# Nanobody variants against a DUF1801 domain protein

A lone tryptophan sits on a helix of the DUF1801 domain-containing protein from a Chitinophagaceae bacterium, at a mostly helical site where leucines and alanines mingle with charged side chains. This protein was the target, and the binder was a nanobody (VHH). All structures and outcomes here were computed, and none was checked by experiment.

Target sequence: MPGNVDAYLFTLTDPQQIIANRLRLLLFELVPEIQEKLSFNIPFYHYFGMFCYINAIPDGIDLGFCRGKDLVEEFPHLESRNRAIVASVTLYSLTDIYEKEVRAMIVAAALWNEEAKKKKIPMVKKMKPLKESSR

Starting nanobody: QVQLVESGGGLVQPRGSLRLSCAASGFSVSRTIISWYRQAPGKEREMVSTILRSGKYKNYSDSVKGRFTISRDNAKNTVYLHMNSLKPEDTAVYYCNAVLGDSDPWGQGTQVTVSS

In silico complex, binder last:
């Protein structure tokens, strides 16, 4: 078993490895204060609480956002798949990162994690009417 | 080519109002995340407000909540920051930012000065 994220990523084969490495770079670029560690045997990321994870799937990567169900109306490629709070996007190539708007997903999820933490919104989702910080 | 241009800044008295505009070209504001940031002298740039792609989700920093409103006019391809009840602490250069698929363009900023 890998003992850290670097070791985990090294064990992957393509297309998983190239996609996962690119996502890691994007996460640090777009959310510079993000914290990374290996949890549940995969890369997990923290930013105002649990934020996202990179999970290998057959021939690709599943990028899961821990508060992602709150964002599914914003992003057509973000899918909850009957999960309580998580929504994820499946990526089978570097081109999918662009075509499925992953940069925008990361930014929106970071803003939402910060907002949700400040408002003490629990991870177990209760959809709030008019999710505006001004109210 | 992609561009954001801020306008509407100026000198205003305390408790006054201003409307800032962020006019976009080369992309549609309805398909992007648009944020307002500000930077006061000697301080780090801070997020002020964000509007998501649907326009239903809007976010405000605690320091402006209840006083500022973000809105979008898709026909004019412009995002607004409506600033009310202005305080000297709101004095800063205000920037807009967009998140695109391959880049995060910034405007050049507009100065807001609230006199004491």
């Amino acid at each position: 078993m890998p003992g850290n994220v670097d070791a985990y990523l090294f064990t992957l084969t393509d297309p998983q490895q190239i996609i996962a490495n690119r996502l890691r770079l994007l996460l640090f670029e777009l959310v510079p204060e993000i914290q990374e560690k290996l949890s549940f045997n995969i890369p997990f990321y923290h930013y105002f609480g649990m934020f996202c994870y990179i999970n290998a799937i057959p021939d690709g990567i599943d990028l899961g956002f821990c508060r992602g169900k709150d964002l599914v109306e914003e992003f057509p490629h973000l899918e909850s798949r009957n999960r309580a709070i998580v929504a994820s996007v499946t990526l089978y190539s570097l081109t999918d990162i662009y075509e499925k708007e992953v940069r925008a997903m990361i930014v929106a999820a970071a803003l939402w994690n910060e907002e949700a933490k400040k408002k003490k919104i629990p991870m177990v989702k209760k959809m709030k009417p008019l999710k505006e910080s001004s109210r | 080519q992609v561009q954001l241009v801020e306008s509407g800044g100026g000198l205003v008295q305390p408790r006054g109002s201003l409307r800032l505009s962020c006019a976009a070209s080369g992309f549609s504001v309805s398909r992007t995340i648009i944020s307002w940031y500000r930077q006061a002298p000697g301080k780090e740039r801070e997020m002020v407000s964000t509007i998501l792609r649907s326009g239903k989700y809007k976010n405000y920093s605690d320091s402006v909540k209840g006083r500022f409103t973000i809105s979008r006019d898709n026909a004019k391809n412009t995002v607004y920051l409506h600033m009310n009840s202005l305080k000297p602490e709101d004095t800063a250069v205000y920037y807009c930012n967009a998140v695109l698929g391959d880049s995060d363009p910034w405007g050049q900023g507009t100065q807001v000065t609230v006199s004491s």

Residues are numbered sequentially along each chain, without an antibody numbering scheme. A script chose the changes, and each variant was built on and compared with the reference, the best design up to that point. The first reference was the starting nanobody, which could not be placed on the target with confidence.

## Leucine 52 to lysine and arginine 53 to lysine

Changing leucine 52 and arginine 53 of CDR2 to lysines gave a poorer predicted binder. The variant had no reliable pose either, so contacts could not explain the result or separate the two changes. Both were dropped.

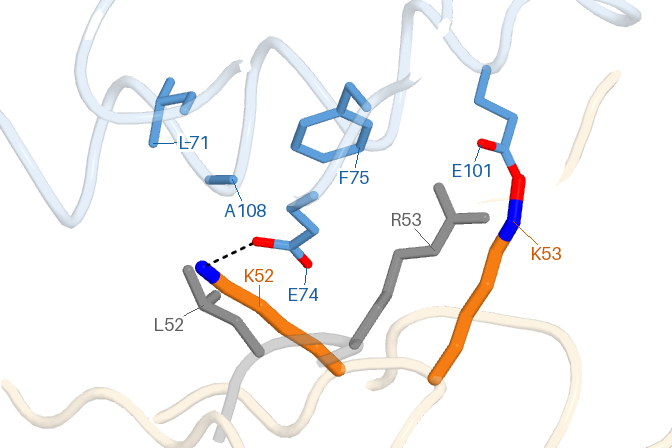
Leucine 52 and arginine 53 to lysine near target Leu71, Glu74, Phe75, Glu101 and Ala108, with old side chains gray, new ones orange and target residues blue. Throughout, dashed lines are the polar contacts of just the one model drawn; the text counts only contacts that most of the models share.

## Asparagine 59 to isoleucine

Predicted affinity rose when asparagine 59 in CDR2 became isoleucine. The nanobody now took up a credible pose, with Ile59 resting against the target's Leu111 and Glu115. A branched hydrocarbon probably suited the leucine and the nonpolar stem of the glutamate better than a polar amide did. This variant became the reference.

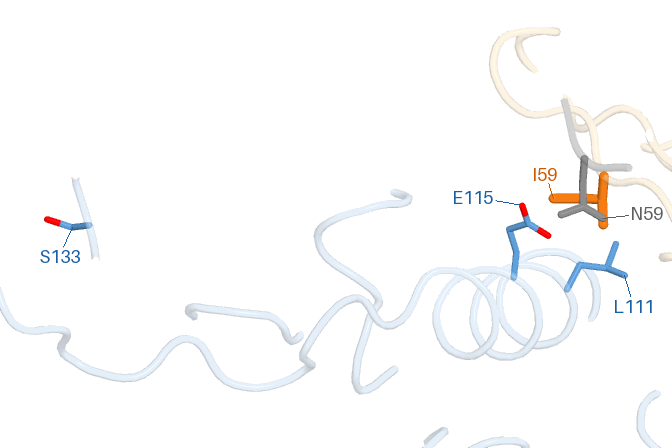
Asparagine 59 to isoleucine, with target Leu111, Glu115 and Ser133.

## Isoleucine 33 to leucine

With isoleucine 33 in CDR1 changed to leucine, predicted affinity was about level. Ile33 had lain against the target's Ala104 and Ala108, whereas Leu33 reached Val107 and Ala108. One nonpolar contact seemed to have been traded for a similar one, and the reference kept isoleucine.

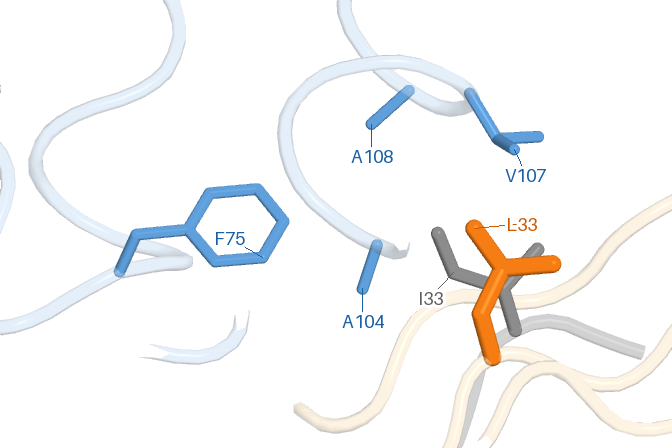
Isoleucine 33 to leucine, with target Phe75, Ala104, Val107 and Ala108.

## Arginine 53 to lysine

Arginine 53 to lysine, this time alone, was superior by the score and was carried forward. Both residues hydrogen-bonded through their backbone to the target's Glu74, leaned on Phe75 and formed a salt bridge with Glu101. Nearby, the binder's Tyr57 exchanged a hydrogen bond to the backbone of target Asp70 for one to Glu73. The slimmer lysine may have let CDR2 settle differently, though its own contacts did not account for the gain.

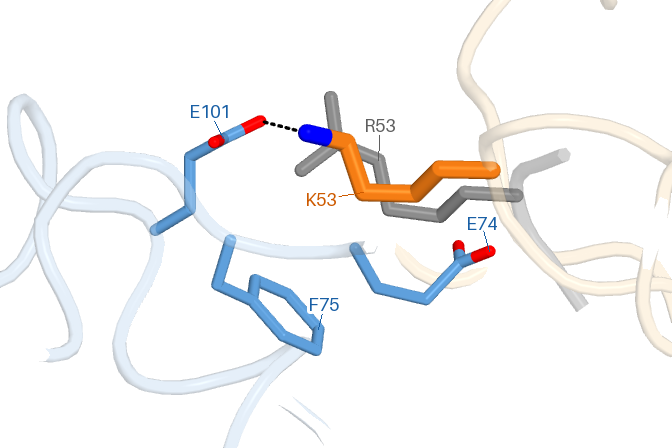
Arginine 53 to lysine, with target Glu74, Phe75 and Glu101.

## Leucine 52 to glycine and serine 54 to threonine

Changing leucine 52 to glycine and serine 54 to threonine, both in CDR2, produced a better predicted binder and a new reference. Leu52 had packed against the target's Glu74, which Gly52 only grazed. Thr54 kept the serine's backbone and side-chain hydrogen bonds to Glu74 and added packing against Glu73 and Glu74.

The effects spread. The binder's Tyr57 gained contact with target Leu71 and a backbone hydrogen bond to Glu74, but lost its bond to Glu73. Framework Met47 met target Leu111 as Ile59 left it, and Lys53 came away from target Phe75. The loop appeared to have reseated, and neither change could be credited alone.

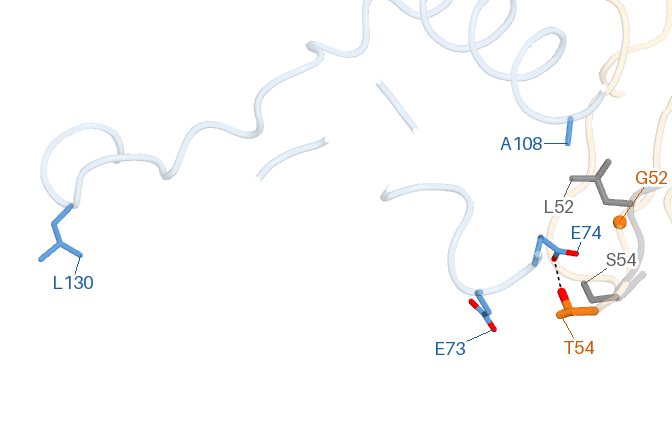
Leucine 52 to glycine and serine 54 to threonine, with target Glu73, Glu74, Ala108 and Leu130.

## Leucine 100 to proline

Leucine 100 to proline, in CDR3, made predicted affinity fall sharply and was discarded. Leu100 had only brushed the target's Arg103, yet the variant had no dependable pose. Proline restricts the backbone and lacks an amide hydrogen, so the damage more likely came through the main chain than through lost side-chain contact.

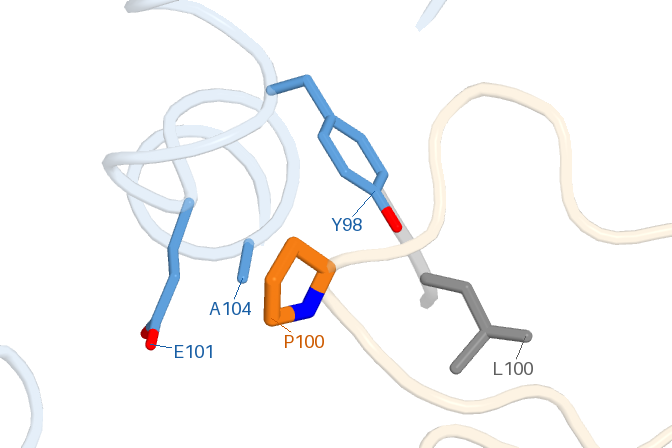
Leucine 100 to proline, with target Tyr98, Glu101 and Ala104.

## Aspartate 102 to tyrosine

Replacing aspartate 102 in CDR3 with tyrosine left the score essentially unchanged. Either side chain lay against the target's Tyr98, and the aromatic ring found no further partner. This contact seemed to require neither a charge nor a ring, and Asp102 stayed.

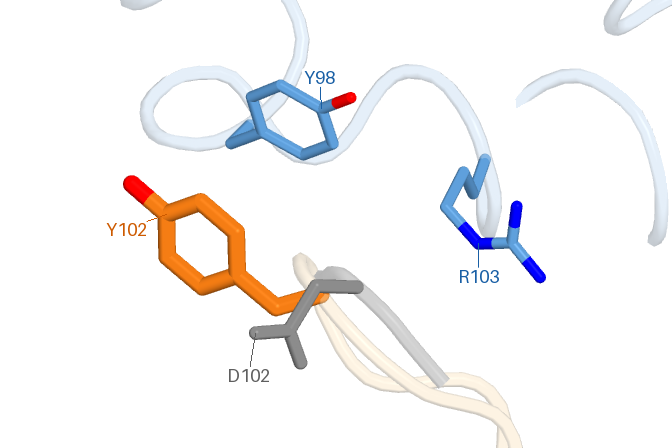
Aspartate 102 to tyrosine, with target Tyr98 and Arg103.

## Lysine 56 to proline

The variant with lysine 56 changed to proline was a far poorer predicted binder and was not kept. In the reference, this CDR2 lysine formed a salt bridge with the target's Glu73. With proline there was no trustworthy pose. Losing the charge, distorting the loop or both could have been responsible.

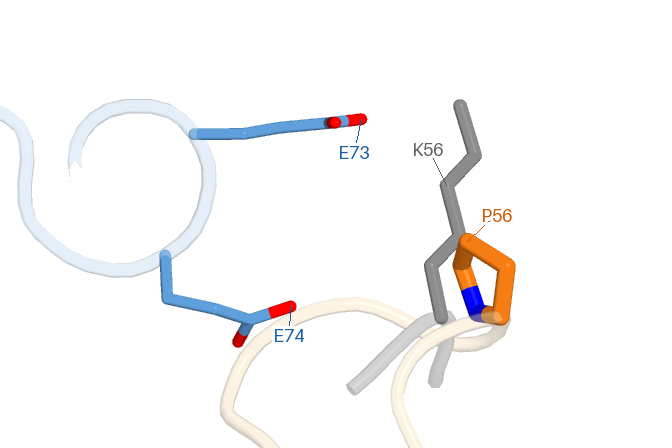
Lysine 56 to proline, with the variant laid onto the earlier design's pose beside target Glu73 and Glu74.

## Serine 103 to arginine

Predicted affinity hardly moved when serine 103 in CDR3 became arginine. Both residues made only glancing contact with the target's own Arg103. The position probably lay too far toward the edge for added size or positive charge to matter, and serine was retained.

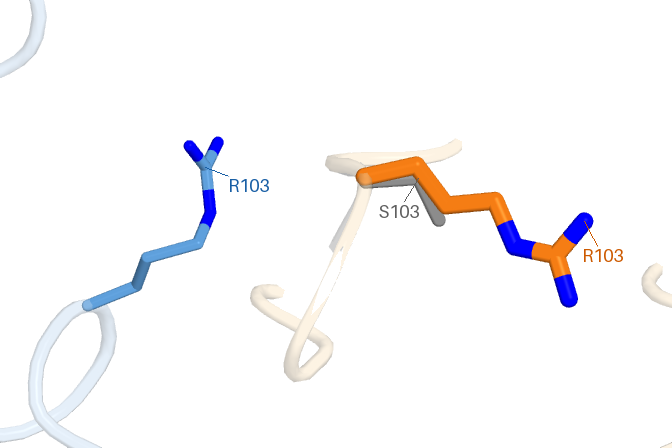
Binder serine 103 to arginine, with target Arg103.

## Tyrosine 57 to leucine

Tyrosine 57 to leucine, in CDR2, was inferior by the score. The tyrosine had spanned the target's Leu71, Glu74 and Ala108, hydrogen-bonding to the backbone of Ala108 and, through its own backbone, to Glu74. Leucine kept only the Glu74 contacts, presumably because it is shorter and has no hydroxyl.

Elsewhere, the binder's Tyr60 and Lys65 picked up contacts with target Lys119, Lys65 lost its salt bridge to Glu115, and binder Asp104 moved away from target Glu29. The reference kept tyrosine.

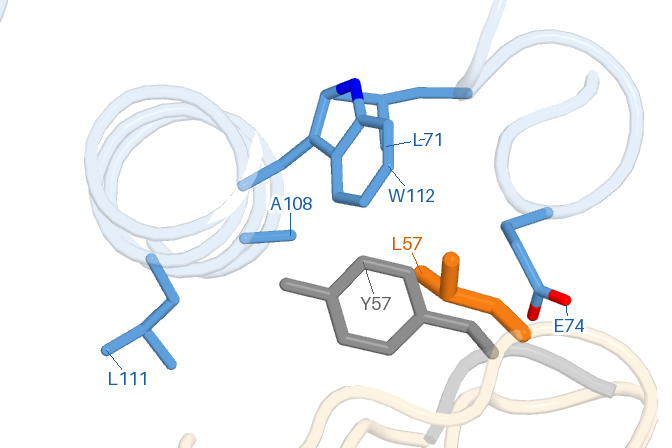
Tyrosine 57 to leucine, with target Leu71, Glu74, Ala108, Leu111 and Trp112.

## Aspartate 104 to glutamate

Lengthening aspartate 104 in CDR3 to glutamate gave a comparable predicted binder. Asp104 formed a salt bridge with the target's Arg103 but also sat near the like-charged Glu29. Glutamate preserved the bridge and avoided that neighbor, yet the apparent relief brought no clear benefit, and the change was not adopted.

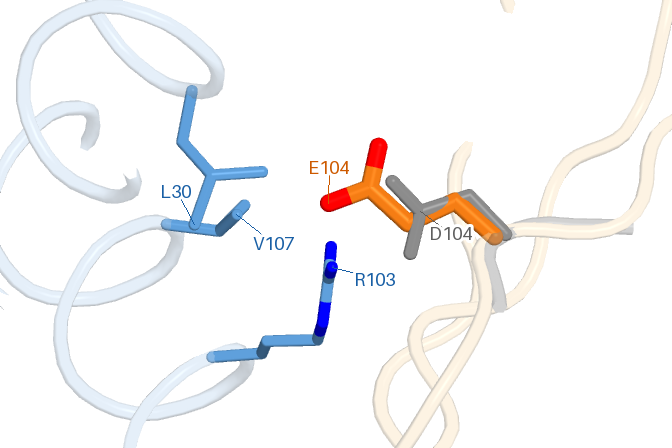
Aspartate 104 to glutamate, with target Leu30, Arg103 and Val107.

## Glycine 55 to isoleucine

Predicted affinity was much lower after glycine 55 in CDR2 became isoleucine. Gly55 had scarcely reached the target's Glu74, and Ile55 found no lasting partner. The binder's Tyr57 lost its backbone hydrogen bond to Glu74, although Ile59 regained target Leu111. Glycine may have allowed a turn that a branched residue could not easily adopt, and it remained in the reference.

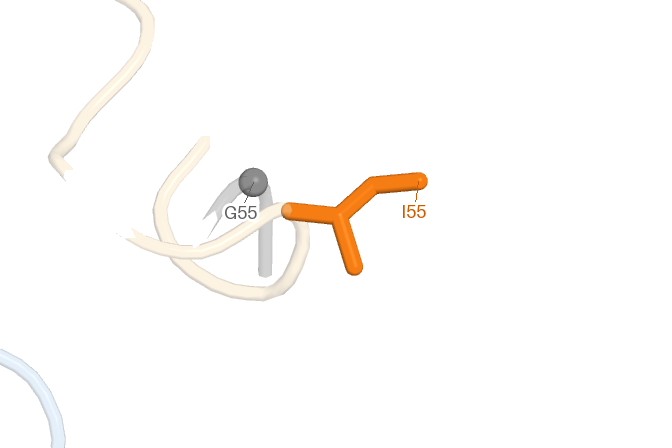
Glycine 55 to isoleucine, with no target residue close enough to be drawn.

## Lysine 53 to arginine and aspartate 104 to alanine

Together, lysine 53 to arginine in CDR2 and aspartate 104 to alanine in CDR3 were greatly inferior by the score. Lys53 had hydrogen-bonded with the target's Glu74 and paired with Glu101, while Asp104 had paired with Arg103. The variant could not be placed reliably. It undid an earlier gain and removed a polar partner for Arg103, but the cost could not be divided between the changes. Both were dropped.

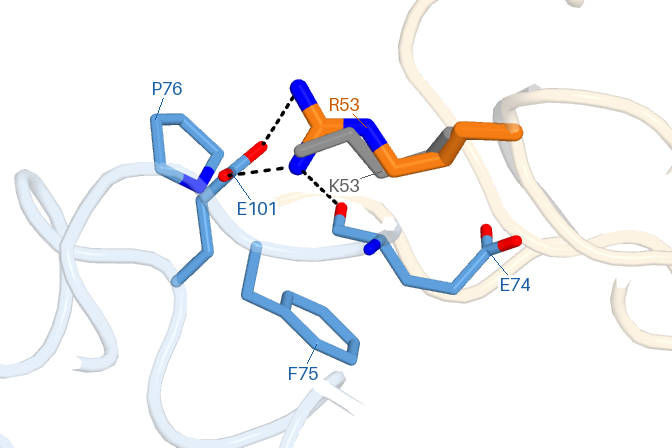
Lysine 53 to arginine, with target Glu74, Phe75, Pro76 and Glu101.

## Aspartate 104 to serine

Aspartate 104 to serine raised predicted affinity and entered the reference. A hydrogen bond to the target's Arg103 replaced the salt bridge, and the like-charge encounter with Glu29 disappeared. Glutamate had also avoided Glu29 without improving matters, so that alone was an unlikely explanation. A small neutral group may have satisfied the arginine at a lower cost in shedding water.

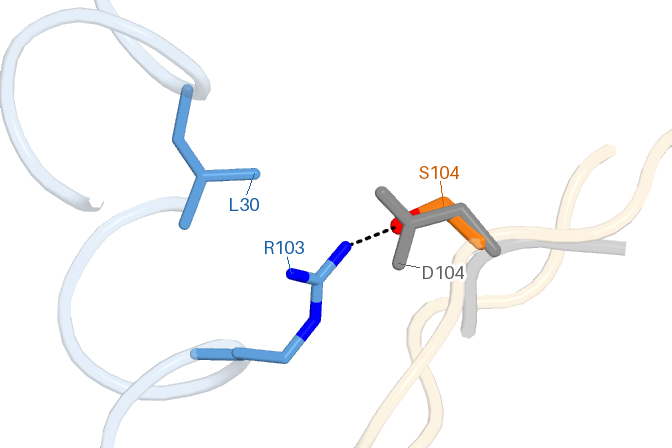
Aspartate 104 to serine, with target Leu30 and Arg103.

## Tyrosine 57 to glycine

When tyrosine 57 became glycine, predicted affinity fell steeply, and the change was rejected. No convincing pose remained without the side chain that had linked the target's Leu71, Glu74 and Ala108. Leucine had been less damaging, which suggested that nonpolar bulk supplied part of what this CDR2 position needed.

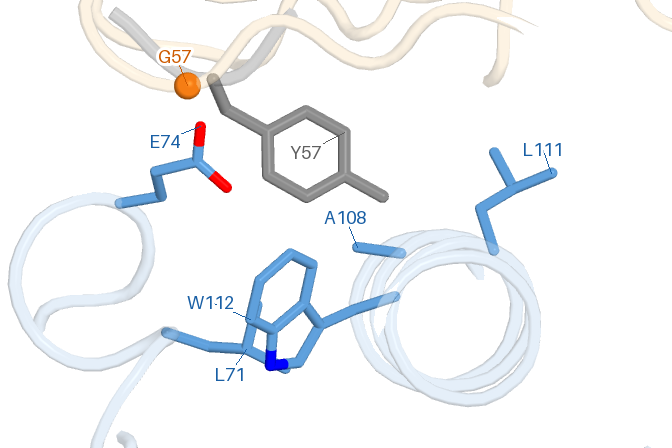
Tyrosine 57 to glycine, with target Leu71, Glu74, Ala108, Leu111 and Trp112.

## Isoleucine 33 to leucine

Tried on the current reference, isoleucine 33 to leucine gave a better predicted binder and was kept. This CDR1 residue gave up the target's Ala104 and stayed on Ala108. Framework Asp62 gained a salt bridge with target Lys118, while Lys53 lost its hydrogen bond to the backbone of target Glu74, and Leu100 lost a backbone hydrogen bond to target Arg103.

These mixed shifts did not clearly explain the gain. The same change had been neutral earlier, so its value apparently depended on the intervening changes in CDR2 or CDR3.

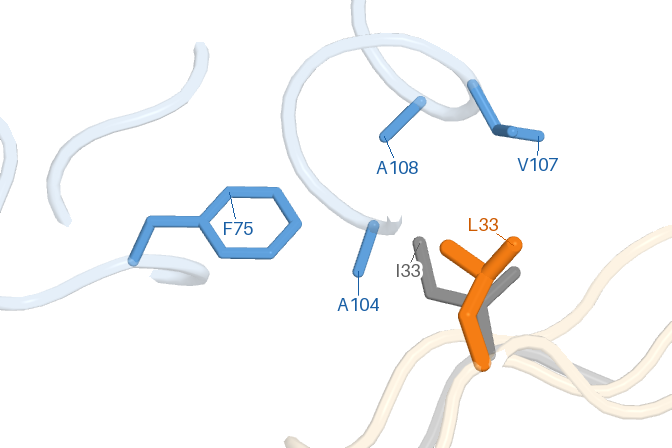
Isoleucine 33 to leucine, with target Phe75, Ala104, Val107 and Ala108.

## Tyrosine 57 to aspartate

Tyrosine 57 to aspartate yielded a much poorer predicted binder and was set aside. Tyr57 had still packed against the target's Leu71, Glu74 and Ala108 and bonded to the Ala108 backbone, whereas the variant had no reliable pose. A short acid probably could not fill that partly nonpolar space and may also have been repelled by Glu74.

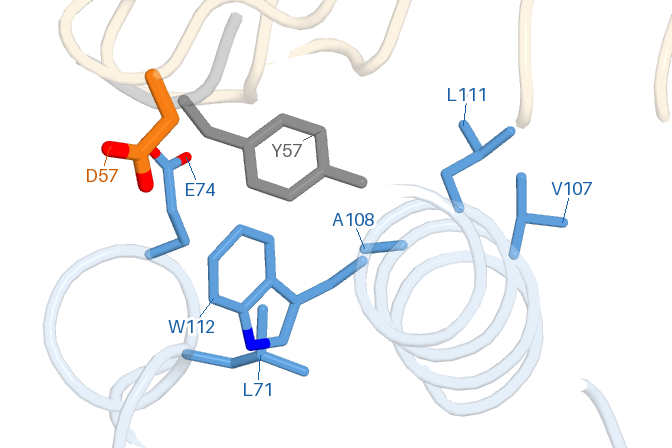
Tyrosine 57 to aspartate, with target Leu71, Glu74, Val107, Ala108, Leu111 and Trp112.

## What the predictions favored at this site

The best design was the last reference, a far better predicted binder than the start, with a confidently modelled interface. It carried isoleucine 33 to leucine, leucine 52 to glycine, arginine 53 to lysine, serine 54 to threonine, asparagine 59 to isoleucine and aspartate 104 to serine.

Final nanobody: QVQLVESGGGLVQPRGSLRLSCAASGFSVSRTLISWYRQAPGKEREMVSTIGKTGKYKIYSDSVKGRFTISRDNAKNTVYLHMNSLKPEDTAVYYCNAVLGDSSPWGQGTQVTVSS

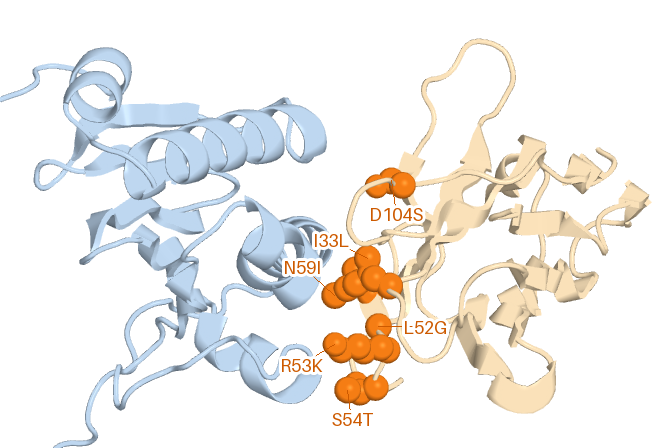
The whole final complex, with the target pale blue, the binder pale orange and side chains that differ from the start as orange spheres.

The predictions favored an interface led by CDR2. Tyr57 outperformed every replacement tried, offering a ring to span the target's Leu71, Glu74 and Ala108 and a hydroxyl for the Ala108 backbone. The target's acids were met by hydrogen bonds from Lys53 and Thr54 to Glu74, and by positive charges from Lys53 to Glu101 and Lys56 to Glu73. Gly52 and Thr54 were supported only as a pair.

Along the target's helix, the models favored mostly nonpolar partners: Leu33 on Ala108, Met47 and Thr50 on Leu111, Ile59 on Glu115, and Val99 on Arg103, Ala104 and Val107. Framework Asp62 and Lys65 paired with target Lys118 and Glu115, although each also sat near a like charge. At binder position 104, serine was preferred to either acid opposite target Arg103, while positions 102 and 103 tolerated the larger residues tried.

The predictions argued against shrinking Tyr57 or making it acidic, putting proline at binder positions 56 or 100, and replacing Gly55 with a bulky branched residue.